# Designing a minibinder for a HIT domain-containing protein from Candidatus Daviesbacteria

Target sequence: MATQLECGFCNPPEKYQKFYIRDYGYWRVALHESQVYLGRCIIPLKRHLEDQSLVTPEEWMEMLQITRDLWGVTKELFGTGRFNLSTLGNEINHTHFHFIPRYEKKVVFEGITFRDDNWGKNYTPYNRGLLVPEEIQLKIRDAIKSELA

Starting binder: DEDFDYRFEFNVVYDEDSDDEYLLAAMEMMMDVMKDFKKKHGDKKGLSVMVTLTFEEFTEEEFEEYLSQ

This is the structural model for those sequences.
Amino acid sequence: MATQLECGFCNPPEKYQKFYIRDYGYWRVALHESQVYLGRCIIPLKRHLEDQSLVTPEEWMEMLQITRDLWGVTKELFGTGRFNLSTLGNEINHTHFHFIPRYEKKVVFEGITFRDDNWGKNYTPYNRGLLVPEEIQLKIRDAIKSELA
Amino acid sequence: DEDFDYRFEFNVVYDEDSDDEYLLAAMEMMMDVMKDFKKKHGDKKGLSVMVTLTFEEFTEEEFEEYLSQ
């Protein structure tokens, strides 16, 4: 029995808490640590649910609202009209989704150029070695958080 | 960077007038794919799967062009 105490989504380390954007009723929205895709967010369910097929209709309706909110924000801030909503059946035993904005054209934000080298294809594989300084990550988080408010 | 044993990808055309029922059905389809995957491969450990929806916003003119292809 993996305990909720050991779950990084139930008990997020302090280093991830600074990337929080917004708590909804059932889900949390945080900036994903990788910003190869500008504005990528991670959206964990608040309750510890290992079988994502058991997400309730009410939880799904809120996910739709979050998705609409995030695409409106990323459209306004970064000019995208395409995004991915993705779930991974891998080693993490806590239901969560990825919101991944996609870009046909390069975007400059805070002096950094963001380019979607996979435009027209699956967002994977991508260059996980591309490092955005934490200062820039926090500015991205702040921009999204401010626009959602 | 991550290799997945199985990848399922779907396109969802939308605009600001797309109703909630339509968009929700697309999202619930992700879970149906995952349920079917678990039924077919249920006890196999080490298999990784990714399900991805691509939401593409089209104008009325772009949508008509898309249908004509």
């Amino acid at each position: 029995m993996a305990t909720q105490l050991e779950c990084g989504f139930c008990n997020p380390p302090e280093k991830y808490q600074k990337f929080y954007i917004r708590d909804y009723g059932y889900w949390r929205v945080a900036l994903h640590e990788s910003q190869v895709y500008l504005g990528r967010c991670i959206i964990p369910l608040k309750r510890h649910l290992e079988d994502q097929s058991l997400v309730t209709p009410e939880e799904w309706m809120e996910m739709l609202q979050i998705t609409r909110d995030l695409w409106g924000v990323t459209k306004e801030l970064f000019g995208t009209g395409r995004f991915n909503l993705s779930t991974l059946g891998n080693e993490i035993n806590h239901t969560h989704f990825h919101f991944i904005p996609r870009y046909e054209k390069k975007v400059v934000f805070e002096g950094i150029t963001f380019r979607d080298d996979n435009w027209g294809k699956n967002y994977t594989p991508y260059n996980r070695g591309l490092l955005v300084p934490e200062e820039i990550q926090l500015k991205i988080r702040d921009a999204i958080k401010s626009e959602l408010a | 960077d991550e290799d997945f044993d199985y990848r399922f990808e779907f396109n969802v055309v939308y605009d600001e007038d797309s109703d909630d029922e339509y968009l929700l059905a697309a999202m619930e389809m992700m879970m149906d794919v995952m349920k079917d995957f678990k039924k077919k491969h249920g006890d196999k450990k080490g298999l990784s799967v990714m399900v991805t929806l691509t939401f593409e916003e089209f104008t009325e003119e772009e949508f008509e062009e898309y249908l004509s292809q």

All structures and binding effects described here are predicted by computer, not measured in a laboratory.

## L53I+E57D

Binder Leu53 pairs backbones with target Leu85, while binder Glu57 does so with target Gly81 and forms a salt bridge to Lys75. How do two conservative replacements fare?

Result: Predicted binding is reduced, so the starting design remains the running best. Those bonds survive and Asp57 adds contact with target Trp71, but binder Met30 loses target Ser86. Neither replacement can be singled out.

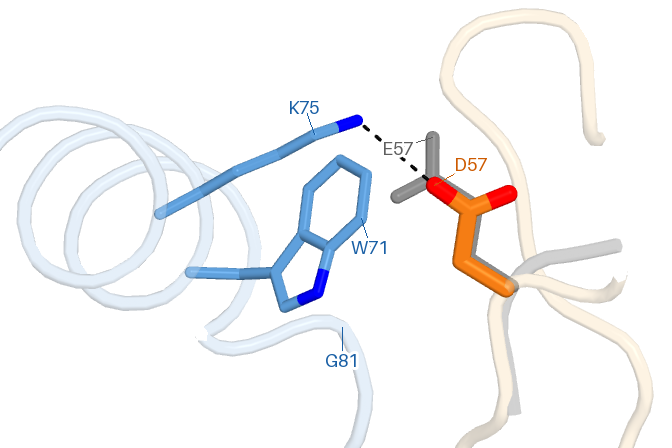
E57D beside target Trp71, Lys75 and Gly81, with the old side chain gray, the new one orange and target residues blue. Only one of the repeated predictions is pictured each time, with dashes for its possible hydrogen bonds; the text follows the consensus of the predictions, so the two can differ.

## S18D

Binder Ser18, in a loop, hydrogen-bonds through its backbone to target Arg68. What does a negative charge do here?

Result: The modelled interaction gets weaker. Asp18 only grazes Arg68, which bonds to binder Tyr14 instead. An opposite charge probably helps little without the geometry for a salt bridge.

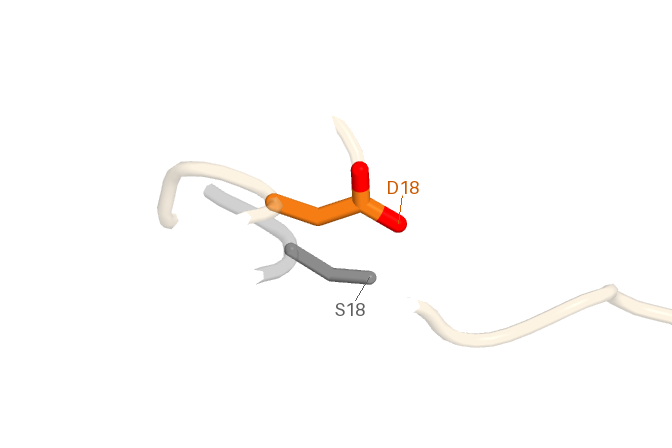
S18D, with no target residue near enough to draw.

## E9R

On the binder's first strand, Glu9 rests against target Asn122 and hydrogen-bonds to it. What follows from reversing its charge?

Result: This is predicted to diminish binding. Arg9 merely brushes target Gly120, Lys121 and Asn122, and its positive charge may be unwelcome near that lysine.

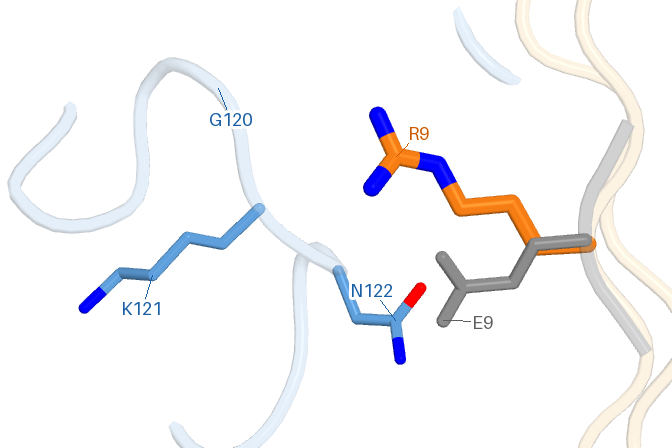
E9R with target Gly120, Lys121 and Asn122.

## M27F+M31V

In the binder's helix, Met27 contacts target Trp60, Met63, Leu64, Thr67 and Leu85, and Met31 contacts target Gln52, Trp60 and Phe97. What if one grows and the other shrinks?

Result: Predicted binding is essentially unchanged, and the mutant is not kept. Phe27 loses only Thr67, while Val31 touches target Ser53 and Trp60. The patch seems to tolerate different hydrophobic shapes.

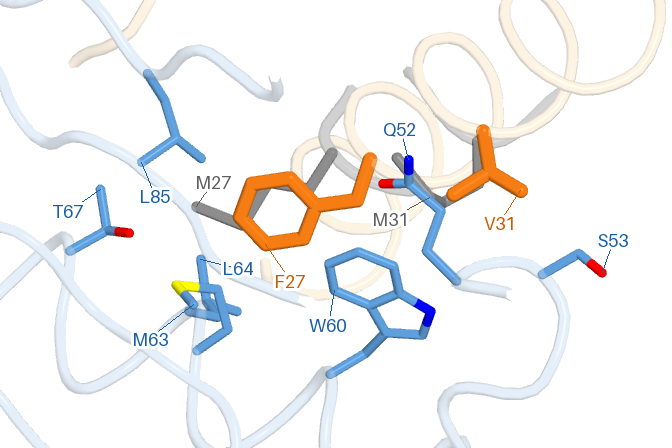
M27F+M31V among target residues including Trp60, Leu64 and Leu85.

## Y14L+M30V

Binder Tyr14 lies against target Trp71 and Phe83, and binder Met30 against target Leu85, Ser86, Thr87 and Phe97. How do smaller hydrophobic residues compare?

Result: The modelled interaction weakens. Leu14 retains only Trp71, and Val30 makes no lasting target contact. Lost packing is a likely cause, though its split between the replacements is unknown.

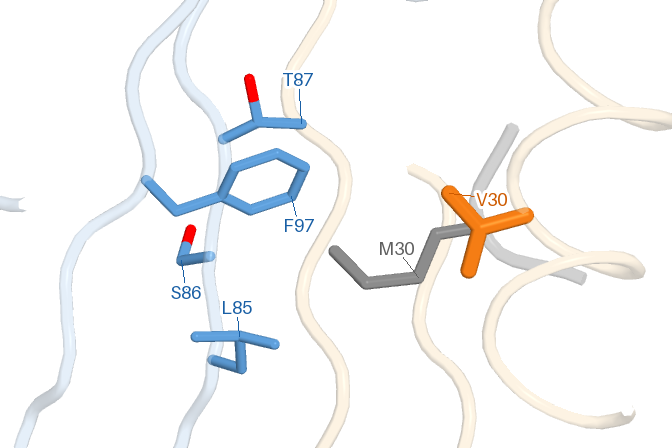
M30V with target Leu85, Ser86, Thr87 and Phe97.

## D19Y

Binder Asp19, in a loop, has only glancing contact with target Arg68. What does an aromatic ring change?

Result: Predicted binding drops. Tyr19 lies against Arg68, but binder Ser18 loses its bond to that arginine, and binder Leu24 and Met30 lose target Trp60 and Leu85, respectively. The new contact may cost packing elsewhere.

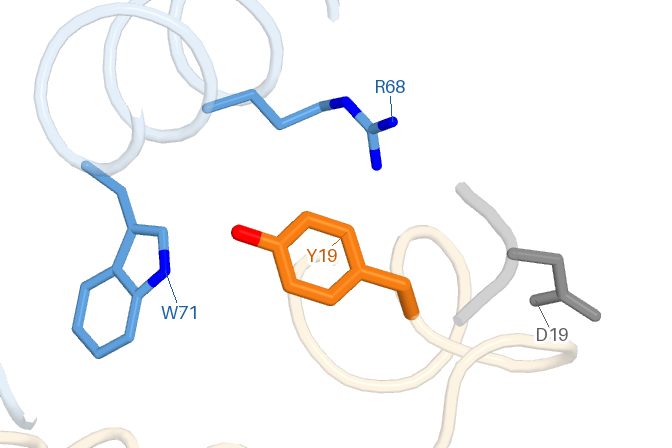
D19Y with target Arg68 and Trp71.

## F4L

Binder Phe4, in the opening loop, leans on target Leu88. Does the ring matter?

Result: Predicted binding hardly moves, and Phe4 stays. Leu4 scarcely reaches Leu88, while binder Tyr14 gains a hydrogen bond to target Trp71. The ring's contact appears dispensable.

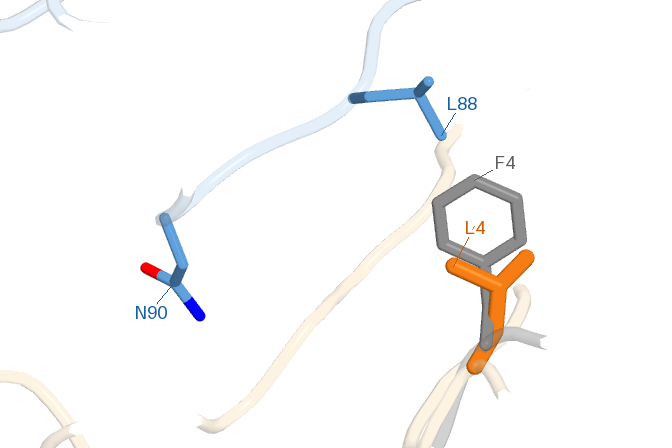
F4L with target Leu88 and Asn90.

## M50F+L53F

On the binder's second strand, Met50 contacts target Leu88 and Tyr123, and Leu53 pairs with target Leu85. What do two phenylalanines do here?

Result: Predicted binding falls sharply. The mutant cannot be placed reliably on the target, so its contacts are unknown. Added bulk may disrupt the strand pairing or the binder's fold.

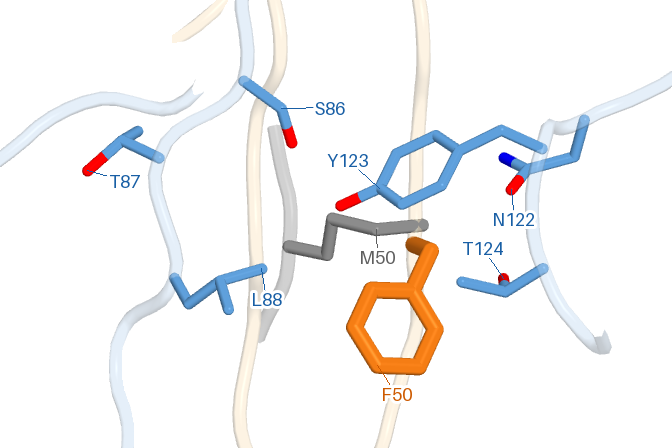
M50F, overlaid on the earlier design's pose, with target residues including Leu88 and Tyr123.

## E9Q+M50D

Binder Glu9 bonds to target Asn122, and binder Met50 sits against target Leu88 and Tyr123. What happens when the first loses a charge and the second gains one?

Result: The modelled interaction stays about level, and neither replacement is kept. Gln9 only skims Asn122, but Asp50 hydrogen-bonds to target Ser86, Tyr123 and the Leu88 backbone. These polar bonds may offset the lost contacts.

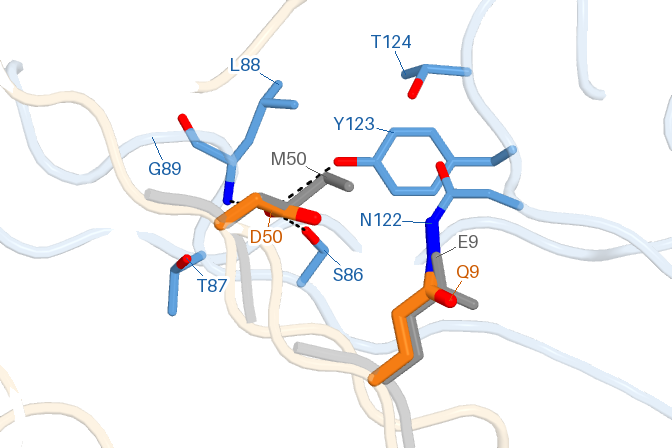
E9Q+M50D with target residues including Ser86, Leu88, Asn122 and Tyr123.

## M31A

Binder Met31 reaches from the helix to target Gln52, Trp60 and Phe97. What comes of trimming its side chain to a methyl group?

Result: This is predicted to boost binding, and the mutant becomes the running best. Ala31 gives up Phe97 but keeps Gln52 and Trp60. Binder Glu28 now meets target Trp60, and binder Phe4 and Val51 gain packing, although some strand contacts with target Ser86 go. Alanine, smaller and more helix-friendly than the valine tried earlier, may let the helix settle better.

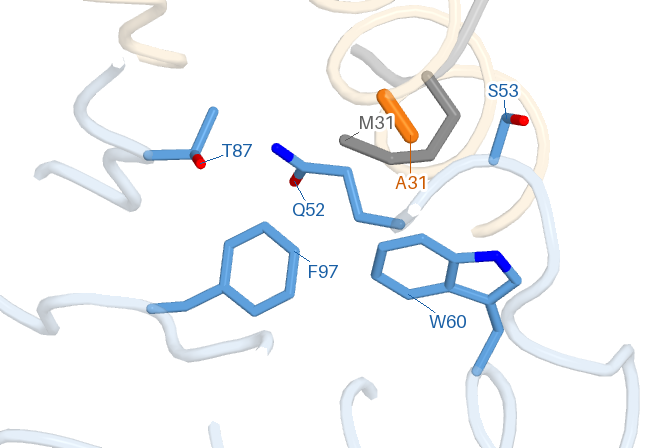
M31A with target residues including Gln52, Trp60 and Phe97.

## E2D

In the running best, binder Glu2 touches and hydrogen-bonds to target Tyr126. Does a shorter acid make a difference?

Result: Predicted binding is effectively unchanged, so Glu2 remains. Asp2 contacts target Thr124, Pro125, Tyr126 and Arg128 and bonds to the Tyr126 backbone. Extra contacts at a probably flexible chain end seem to count for little.

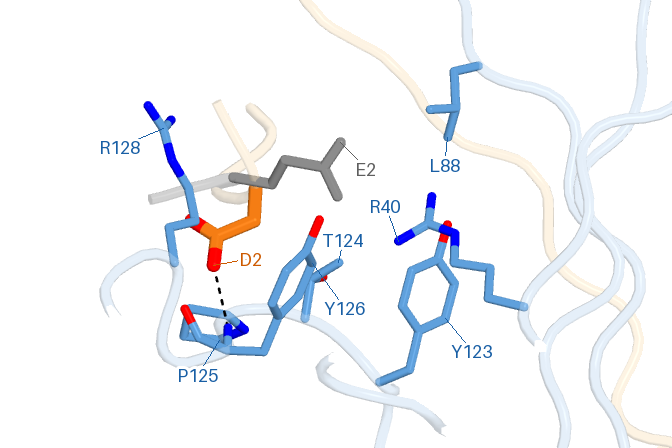
E2D with target residues including Thr124, Pro125, Tyr126 and Arg128.

## L53H+F55E

Binder Leu53 and Phe55 pair backbones with target Leu85 and Phe83, respectively, and the two phenylalanines also pack together. How does the strand respond to polar side chains?

Result: The modelled interaction gets much weaker, and no dependable bound arrangement emerges. Burying polar groups in these hydrophobic surroundings is probably costly, though either replacement could be responsible.

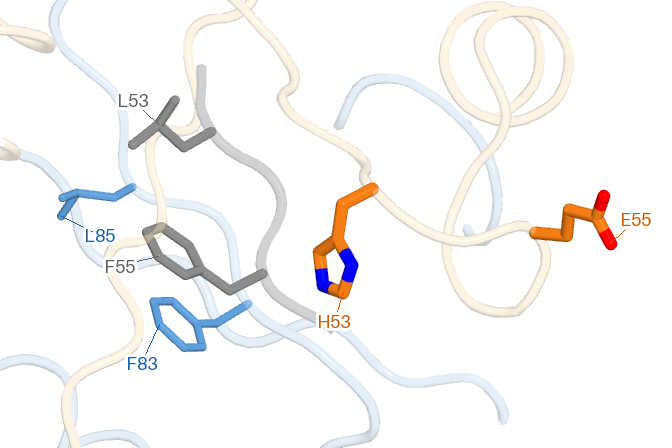
L53H+F55E, overlaid on the earlier design's pose, with target Phe83 and Leu85.

## M50F

Binder Met50 now contacts target Leu88, Asn122 and Tyr123. What does phenylalanine do here on its own?

Result: Predicted binding is reduced. Phe50 touches the same residues, while binder Phe4 loses target Thr124, so the rigid ring may fit less comfortably. The milder loss suggests that L53F contributed to the earlier steep fall, although that mutant also lacked M31A.

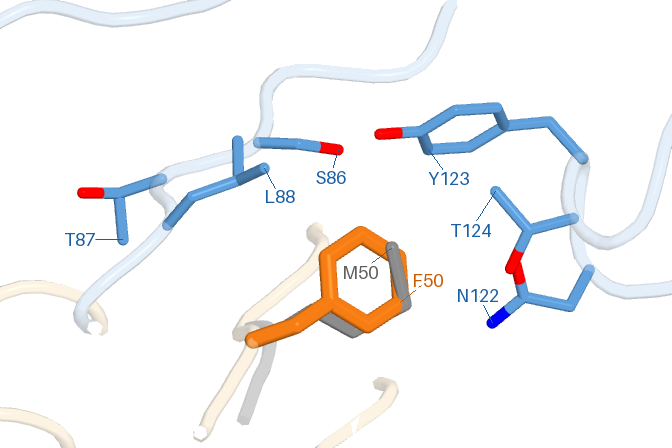
M50F with target residues including Leu88, Asn122 and Tyr123.

## M27F

Binder Met27 nestles among target Trp60, Met63, Leu64 and Leu85. How does a ring fare here, with Ala31 nearby?

Result: There is no real change in predicted binding, and Met27 stays. Phe27 keeps the same partners, though binder Ala31 loses Trp60. Either large hydrophobic side chain appears to fill this site.

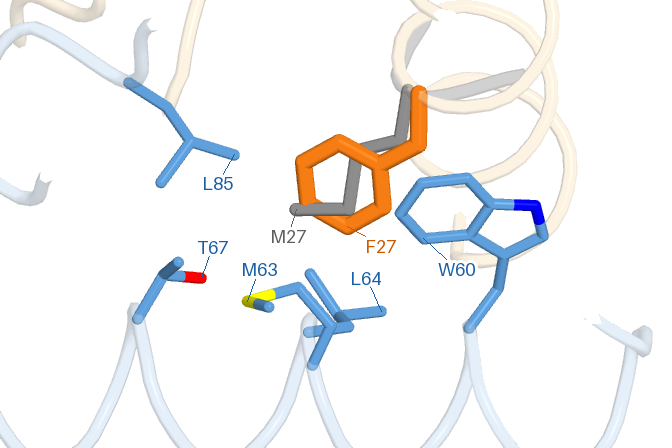
M27F with target Trp60, Met63, Leu64, Thr67 and Leu85.

## E2L

Binder Glu2 hydrogen-bonds to target Tyr126. What if it becomes hydrophobic?

Result: The modelled interaction is about as strong as before, and the mutant is set aside. Leu2 pairs backbones with Tyr126 and rests against it and target Arg128. This position apparently needs no charge.

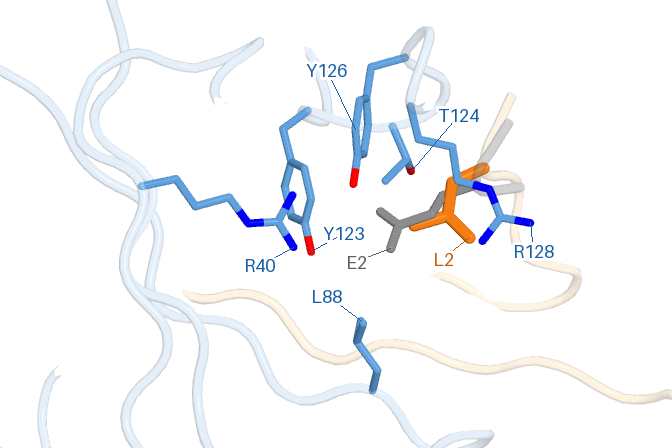
E2L with target residues including Tyr126 and Arg128.

## L23Y+L24V

Early in the binder's helix, Leu23 touches target Leu64, and Leu24 touches target Trp60, Met61 and Leu64. What is the effect of a ring beside a shorter neighbor?

Result: Predicted binding is improved, and this mutant, which retains M31A, becomes the running best. Tyr23 holds Leu64, while Val24 keeps only Trp60 and Met61. Binder Asp1 gains a hydrogen bond to the target Arg128 backbone, and binder Tyr14 one to target Arg68. Redistributed bulk may seat the helix better, but neither replacement is tested alone.

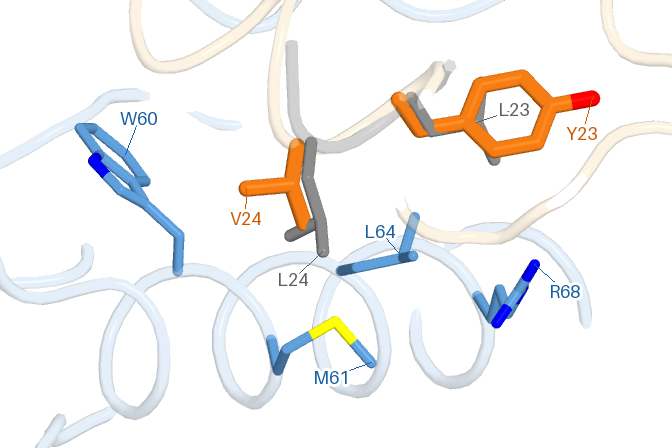
L23Y+L24V with target Trp60, Met61, Leu64 and Arg68.

## E28Q

Binder Glu28 lies against target Trp60. How does its neutral amide counterpart compare?

Result: Predicted binding holds roughly steady, so Glu28 is retained. Gln28 hydrogen-bonds to Trp60 and the target Ser53 backbone, while binder Asp1 loses its bond to target Arg128. The new bonds may simply replace ones made with water.

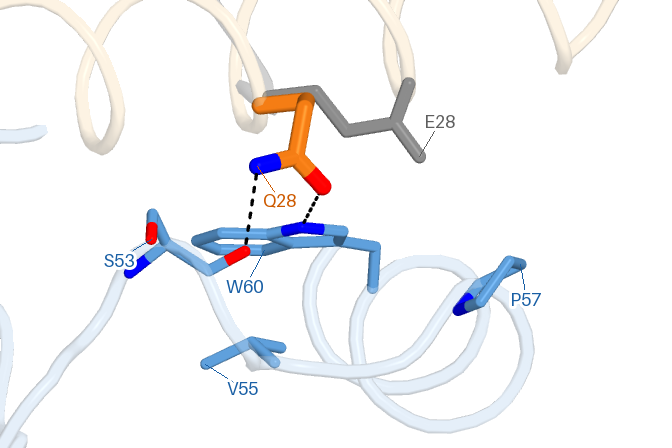
E28Q with target Ser53, Val55, Pro57 and Trp60.

## F55L

Binder Phe55 meets target Phe83 through both backbone and side chain. Does it matter whether this residue is aromatic?

Result: The replacement is predicted to diminish binding. Leu55 keeps both kinds of contact, but binder Met30 loses target Thr87 and binder Asp1 loses its bond to target Arg128. Leucine probably covers Phe83 less fully than a ring does.

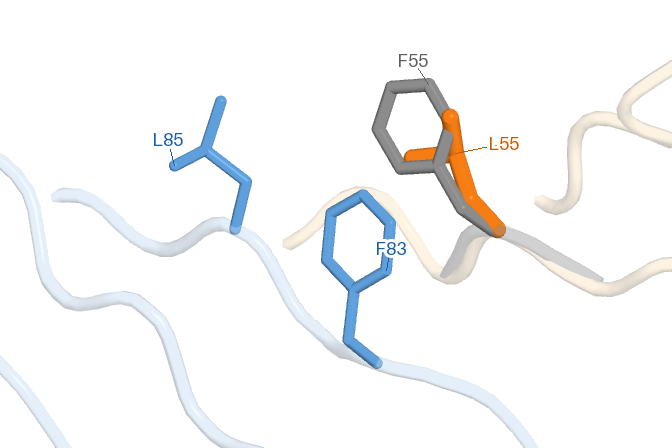
F55L with target Phe83 and Leu85.

## The final design: M31A+L23Y+L24V

The best design overall carries these three helix replacements. Its predicted binding is far better than the starting design's, and its interface is modelled with confidence.

Final binder: DEDFDYRFEFNVVYDEDSDDEYYVAAMEMMADVMKDFKKKHGDKKGLSVMVTLTFEEFTEEEFEEYLSQ

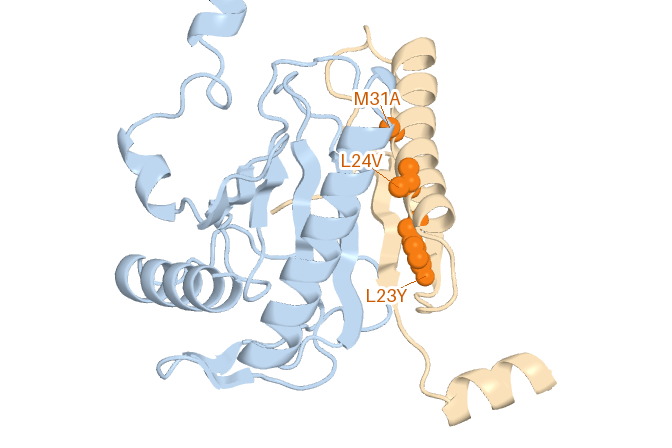
The final complex, with the target pale blue, the binder pale orange and side chains that differ from the start as orange spheres.

## What this target wants

The predictions favor a binder strand whose Val49, Val51, Leu53 and Phe55 pair backbones with target Gly89, Thr87, Leu85 and Phe83. Binder position 55 does best with phenylalanine, and leucine is the safest choice at 53, where every paired replacement lowers predicted binding. Position 50 suits methionine and, alongside E9Q, tolerates aspartate.

They also favor a hydrophobic helix face over target Trp60, Met61, Leu64 and Leu85. On the binder, that means methionine or phenylalanine at 27, a small alanine at 31, and Tyr23 together with Val24. Binder Tyr14 and Met30 are worth retaining, since shrinking both weakens the modelled interaction.

Around this core, binder Asp20, Lys35, Glu56 and Glu57 form modelled salt bridges with target Arg68, Asp51, Arg82 and Lys75, respectively. Binder positions 2, 4 and 28 accept the replacements tried.

The predictions argue against arginine at binder position 9, aspartate at 18, tyrosine at 19, phenylalanine at 50, and polar side chains at 53 and 55 together. Overall, they favor a well-fitted helix and strand over extra contacts at the edges.